# Swapping residues in a minibinder against a Nocardia CSD protein

The target is a CSD domain-containing protein from Nocardia.

Target sequence: MAKTTTAQQTESYGTVVWFDAAKGFGFIAPVDRRSIPVFVEFSNIELPGYRTLVAGQAVTFVRSFGRNGVEATRVRPITPG

Starting binder: SKEKKLRQKAAKEEIKLAIRNFKLAVKNVRKIVKDSSKETKKNAKEEIKEMRKALKEFIKEIREEANQ

Structure prediction before any mutation:
């Protein structure tokens, strides 16, 4: 059967479902069909300047597992060109 | 068989971790949205619902694969 890869240090791809810019958090829907939506906090967005996301934004990220469950880290918008 | 028992044991552990991670994530989200706008609370409730649905399907698939 298909193996589920829990990839430490492997980048995952996803799309921002929504992001509350005032509170600095939101959720990413991974492209993996069996995946659960992943929480993202502004401090884990790797952007110069203001760290925010918009719904529909394609991103790469890494899953981190800790006391708050799973979160997206190293979140980077995917920019064409 | 020996292989089936190993698969069932691995499935049990994987399910335990998934449930634990889900419970921790829901607790965290509920804490964060406590002082948020009505819109954000609504979005978070919907997302928790989607997380629970995805977890149930994941558990079902893992159990089915282990029983083959």
């Amino acid at each position: 059967m298909a193996k589920t890869t829990t990839a430490q240090q492997t980048e995952s791809y996803g799309t921002v479902v929504w992001f509350d810019a005032a509170k600095g958090f939101g959720f990413i829907a991974p492209v993996d069909r069996r995946s659960i939506p992943v929480f993202v906090e502004f401090s884990n967005i790797e952007l110069p300047g203001y760290r925010t996301l918009v719904a529909g934004q394609a991103v790469t990220f890494v899953r981190s597992f800790g006391r708050n469950g799973v979160e997206a880290t190293r979140v980077r918008p995917i920019t064409p060109g | 068989s020996k292989e089936k028992k190993l698969r069932q044991k691995a499935a049990k552990e994987e399910i335990k971790l998934a449930i634990r991670n889900f419970k921790l994530a829901v607790k965290n989200v509920r804490k964060i949205v406590k002082d948020s706008s009505k819109e954000t609370k609504k979005n978070a409730k919907e997302e928790i619902k989607e997380m629970r649905k995805a977890l149930k399907e994941f558990i079902k698939e893992i159990r089915e694969e282990a029983n083959q």

Every structure and binding outcome here is computed, not measured.

## V29H+M51D

Binder Val29 rests on target Phe27, and binder Met51 on target Phe27, Ile36 and Pro37. Is this variant predicted to bind more or less avidly than its parent, the starting design?

Far less avidly, with no reliable pose. Putting polar side chains against this hydrophobic patch probably strips them of water without compensation.

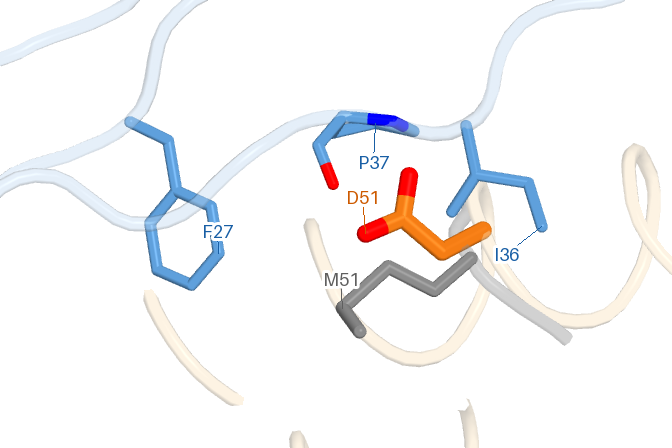
M51D overlaid on the parent's pose, with the old side chain gray, the new one orange, and target Phe27, Ile36 and Pro37 blue. The close-ups each come from a single predicted structure, whose polar contacts are dashed; the text goes by what most predictions agree on, which may be fewer bonds.

## E50D+M51F

Binder Glu50 grazes target Pro37, beside the patch that binder Met51 covers. Is this a predicted gain, a loss, or neutral?

A large loss, and the binder finds no convincing placement. A rigid ring may fit poorly where flexible methionine lay, though aspartate could also destabilize the helix.

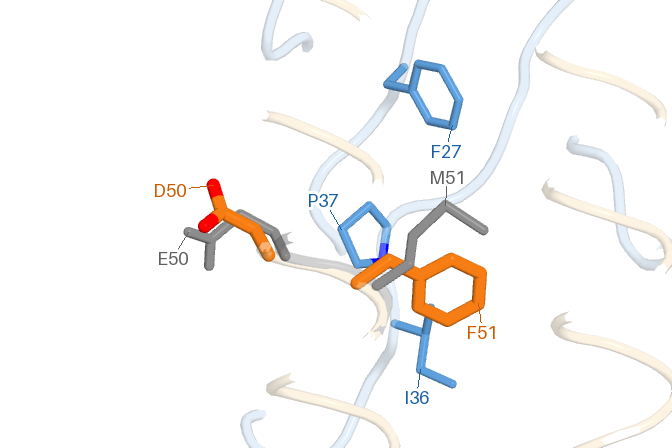
E50D+M51F overlaid on the parent's pose, near target Phe27, Ile36 and Pro37.

## L24T

Leu24, in the binder's first helix, lies against target loop residues Asn68 and Gly69. What would you expect threonine to do to binding?

Probably weaken it. Thr24 touches the same residues, but binder Glu65 loses its salt bridge to target Arg34. The shorter, more polar side chain may cover the loop less well.

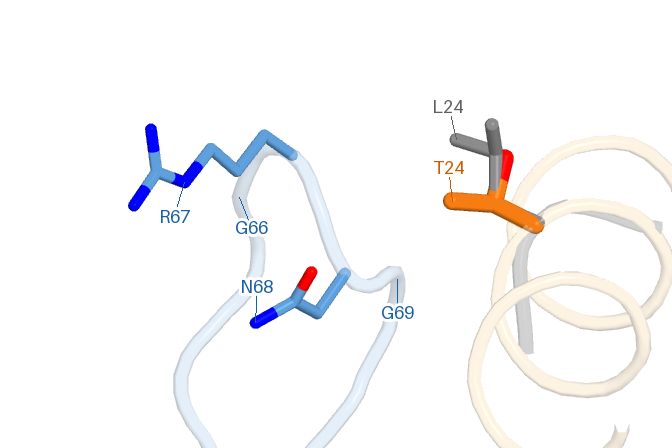
L24T beside target Gly66, Arg67, Asn68 and Gly69.

## L17F+N21S

Binder Leu17 has no steady contact, and binder Asn21 only brushes target Phe65 and Gly69. Does the modelled variant bind more or less avidly?

More avidly, and it becomes the parent. Phe17 meets target Phe65, Ser21 touches only lightly, and binder Phe58 gains contact with target Arg34. Aromatic packing is a plausible reason, although either swap could contribute.

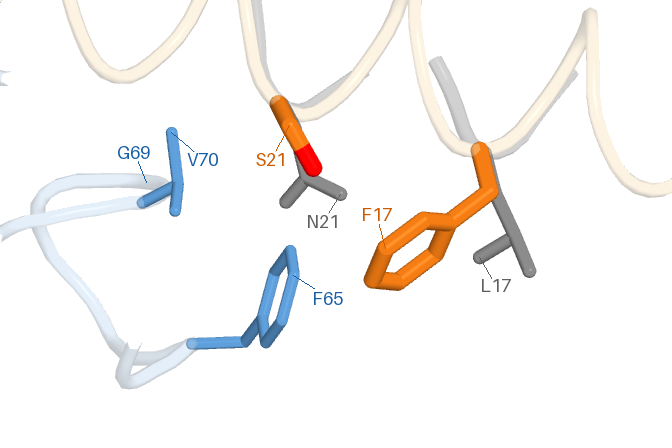
L17F+N21S beside target Phe65, Gly69 and Val70.

## F17R+E65V

Binder Phe17 sits against target Phe65, while binder Glu65 forms a salt bridge with target Arg34. Would you predict gain, loss, or no change?

A large loss, with no dependable pose. The swaps remove an aromatic contact and a charge pair, and either might matter.

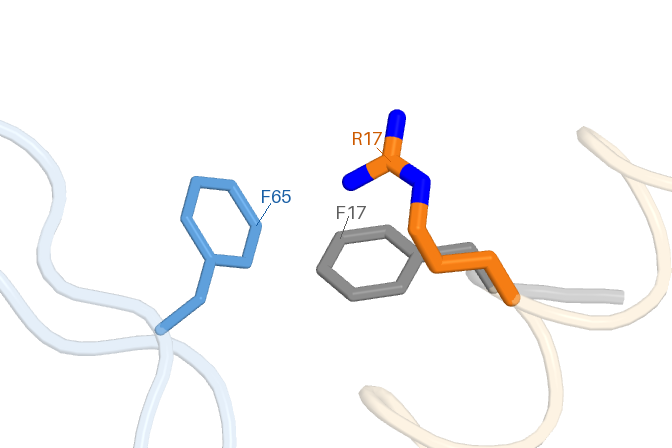
F17R beside target Phe65.

## E50S+E61W

On the binder's second helix, Glu50 skims target Pro37 and Glu61 skims target Arg33 and Arg34. What do you expect these swaps to do to binding?

Probably weaken it greatly. No clear pose emerges, and such light contacts do not explain why. Losing negative charge near the arginines is one possibility.

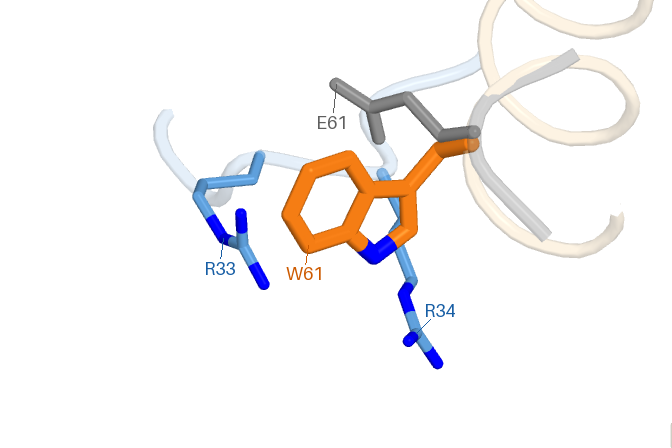
E61W overlaid on the parent's pose, near target Arg33 and Arg34.

## S36Q+M51F

Ser36, in the binder's loop, touches target Lys23, and binder Met51 covers target Phe27, Ile36 and Pro37. Is predicted binding tighter or looser?

Far looser, with the pose uncertain. Both variants containing M51F fare badly, which casts suspicion on the ring without isolating it.

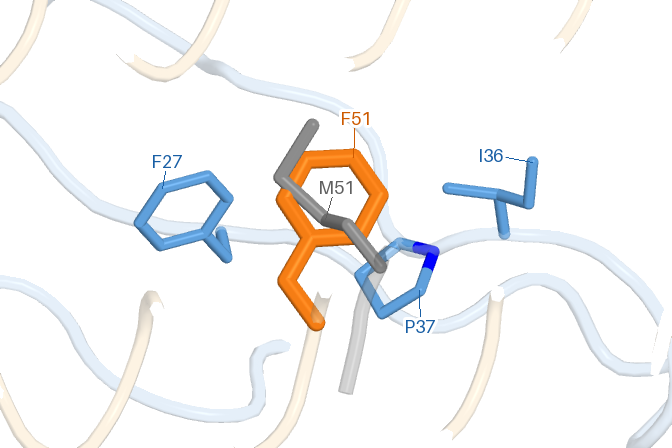
M51F beside target Phe27, Ile36 and Pro37.

## E14D+N43Y

Binder Glu14 pairs with the charge of target Arg34, and binder Asn43 leans on target Trp18. Would you call this a predicted gain, a loss, or neutral?

A large loss, leaving no trustworthy pose. Aspartate may fall short of the arginine, or tyrosine may crowd the tryptophan.

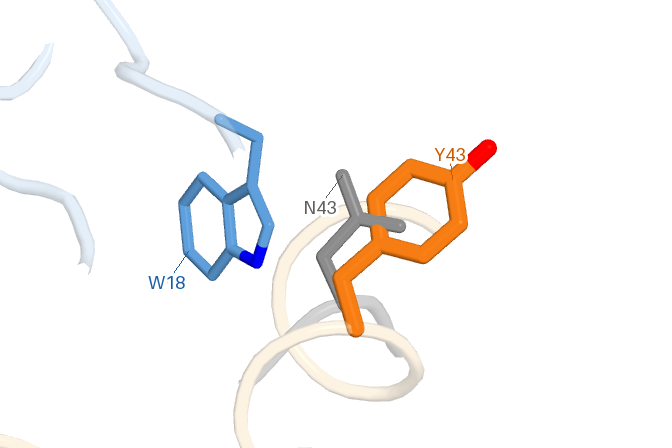
N43Y beside target Trp18.

## E47Q+F58L

Binder Glu47 hydrogen-bonds to target Trp18 and touches target Phe27 and Pro37. Binder Phe58 lies on target Arg34 and Ile36. What effect on binding would you expect, if any?

Probably a large strengthening, and this variant becomes the parent. Gln47 keeps the hydrogen bond and both aromatic contacts but leaves Pro37. Leu58 keeps its predecessor's partners, and binder Phe17 reaches target Val70.

A neutral amide is generally easier to bury against aromatic rings than a carboxylate. That may explain the gain, but the smaller residue at 58 could share the credit.

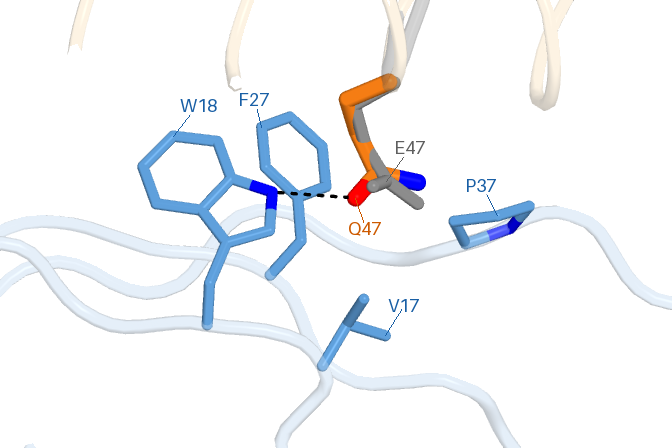
E47Q beside target Val17, Trp18, Phe27 and Pro37.

## T40Q+E65H

Binder Thr40 hydrogen-bonds to target Asp20 and touches target Phe25, while binder Glu65 pairs with target Arg34. Is the variant predicted to bind more or less avidly?

Far less avidly, with no settled pose. Glutamine may be too long to reproduce threonine's bond, and histidine cannot supply the salt bridge's negative charge.

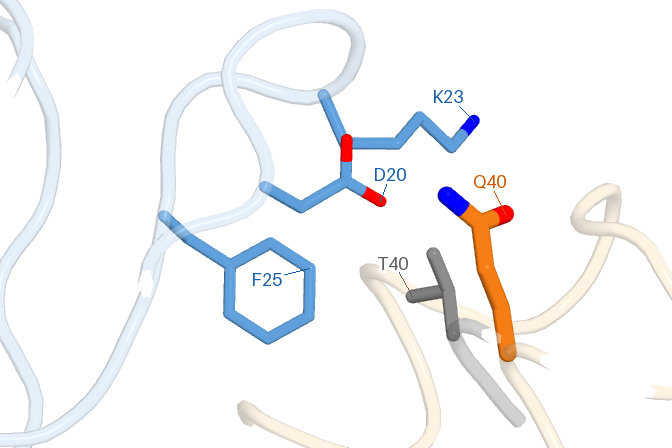
T40Q overlaid on the parent's pose, near target Asp20, Lys23 and Phe25.

## L24Q

Binder Leu24 now nestles against target Phe65, Arg67, Asn68 and Gly69. Is the computed result gain, loss, or neutral?

A large loss. Gln24 only grazes the loop. Binder Phe17 loses its packing on target Val70, binder Ser21 its hydrogen bond to that residue's backbone, and binder Leu55 its contact with target Ile36. Together with L24T, this suggests that position 24 needs a hydrophobic side chain to seat the helix.

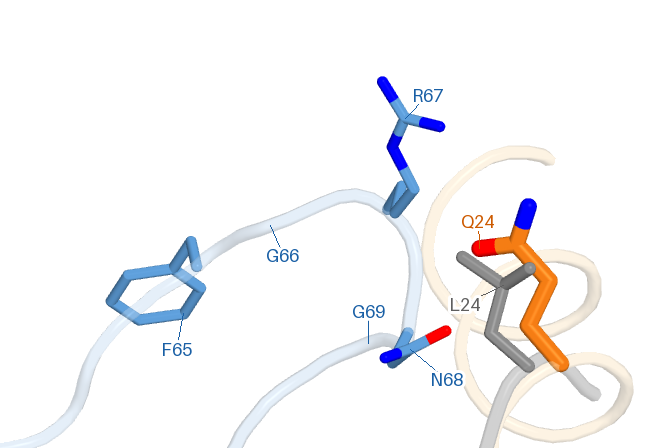
L24Q beside target Phe65 and the loop from Gly66 to Gly69.

## I32P+A54L

Binder Ile32 contacts target Phe25 and Phe39, and binder Ala54 contacts target Ile36. What would you expect to happen to binding?

It probably weakens. Pro32 keeps only Phe25, and Leu54 just brushes target Ile36 and Pro37. The binder's first helix gains contacts with target Phe27 and Phe39, but its Leu24 leaves target Phe65, and binder Met51 and Leu55 leave Ile36. Proline, which lacks a backbone NH, may distort the helix and shift the fit.

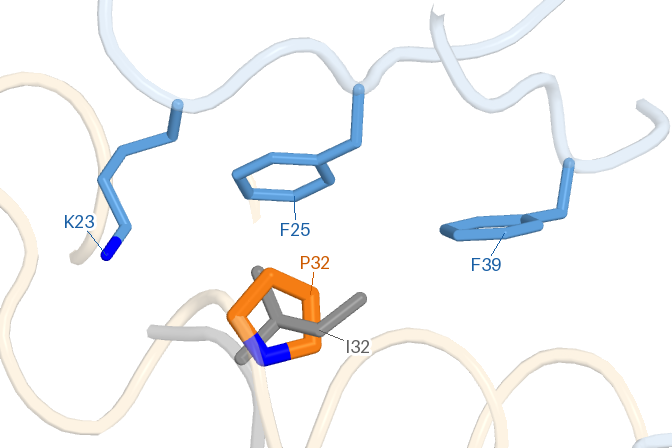
I32P beside target Lys23, Phe25 and Phe39.

## A25T

Binder Ala25 scarcely reaches target Asn68. With threonine here, does the modelled variant bind more or less avidly?

More avidly, making it the parent. Thr25 meets target Phe27 and hydrogen-bonds to the backbone of target Asn68. Binder Ser21, Val29 and Ile32 gain contacts, while binder Met51, Leu55 and Leu58 lose target Ile36. Threonine's methyl and hydroxyl seem suited to a spot offering both a ring and exposed backbone.

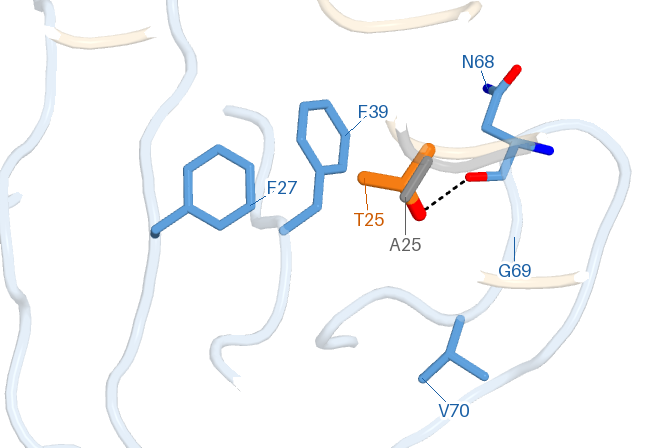
A25T beside target Phe27, Phe39, Asn68, Gly69 and Val70.

## R20L+A54L

Binder Arg20 lightly touches target Phe65, and binder Ala54 rests on target Ile36. Do you predict gain, loss, or neutral?

Roughly neutral, so the parent stays. Leu20 packs against Phe65, and Leu54 against target Ile36 and Pro37, but binder Thr25 loses its hydrogen bond. These effects may cancel.

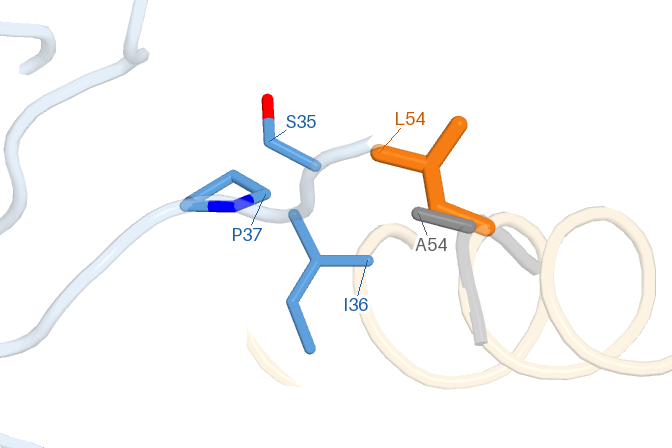
A54L beside target Ser35, Ile36 and Pro37.

## F17L+Q47N

Binder Phe17 covers target Phe65 and Val70. Binder Gln47 hydrogen-bonds to target Trp18 and touches target Phe27. What would you expect smaller side chains to do to binding?

Probably weaken it greatly. Leu17 loses Val70 and binder Leu24 loses Phe65, while Asn47 keeps glutamine's contacts. Poorer packing around position 17 is the visible explanation, though the shorter amide may also cost something.

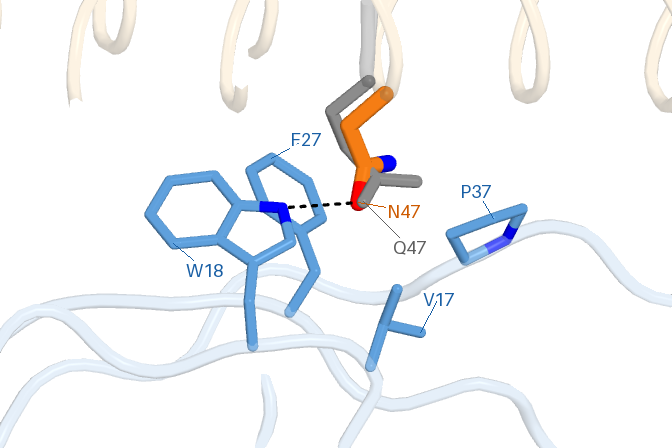
Q47N beside target Val17, Trp18, Phe27 and Pro37.

## K12R+I32K

Binder Lys12 makes no lasting contact. Binder Ile32 touches target Lys23, Phe25 and Phe39, and its backbone hydrogen-bonds to that lysine. Is the variant predicted to bind more or less avidly?

About equally, and the parent is kept. Arg12 remains unengaged. Lys32 loses Lys23 but keeps both rings and forms a salt bridge with target Glu41, while the binder's second helix adds contacts with target Trp18 and Ile36. Lysine's long hydrocarbon stem may stand in for isoleucine.

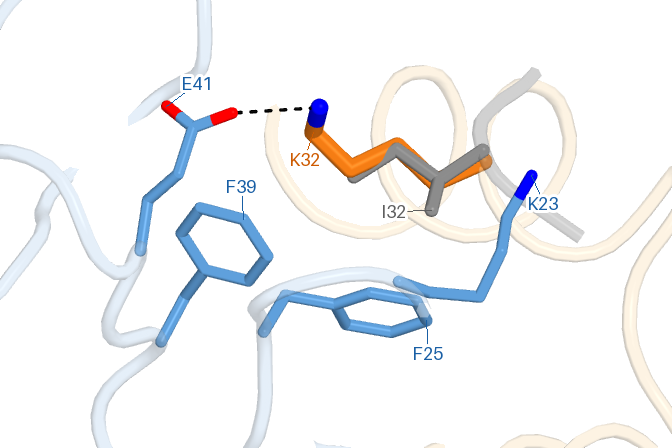
I32K beside target Lys23, Phe25, Phe39 and Glu41.

## L17F+N21S+A25T+E47Q+F58L

The best design carries these swaps and is predicted to bind far better than the start, with a confidently modelled interface.

Final binder: SKEKKLRQKAAKEEIKFAIRSFKLTVKNVRKIVKDSSKETKKNAKEQIKEMRKALKELIKEIREEANQ

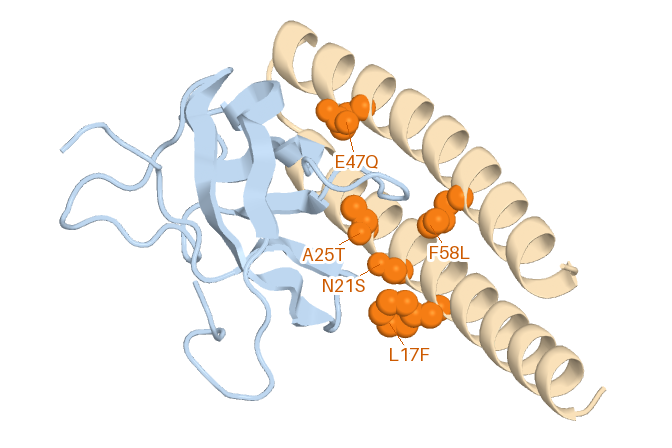
The final complex, with the target pale blue, the binder pale orange, and side chains that differ from the start as orange spheres.

## What this target wants from a binder

The predictions favor two helices covering the target's aromatic strand residues, Trp18, Phe25, Phe27, Phe39 and Phe65. Single swaps give the clearest lessons: hydrophobic leucine at binder position 24 against the target's loop, and threonine at 25 for packing and a backbone hydrogen bond.

Paired swaps suggest, less firmly, an aromatic ring at binder position 17, glutamine at 47, and hydrophobic Val29 and Met51 over target Phe27. Binder Ser21 and Leu58 arrive in improved variants, but their own effects are unknown. Position 32 appears to accept isoleucine or lysine. At the edges, the favored design keeps binder Thr40 bonded to target Asp20, and binder Glu14 and Glu65 paired with target Arg34.

The predictions argue against polar replacements at binder position 24 and, more tentatively, against aspartate or phenylalanine at 51, proline at 32, and removing the acidic residues near target Arg34. They also caution against judging a swap by its new contacts alone, since others may be lost elsewhere.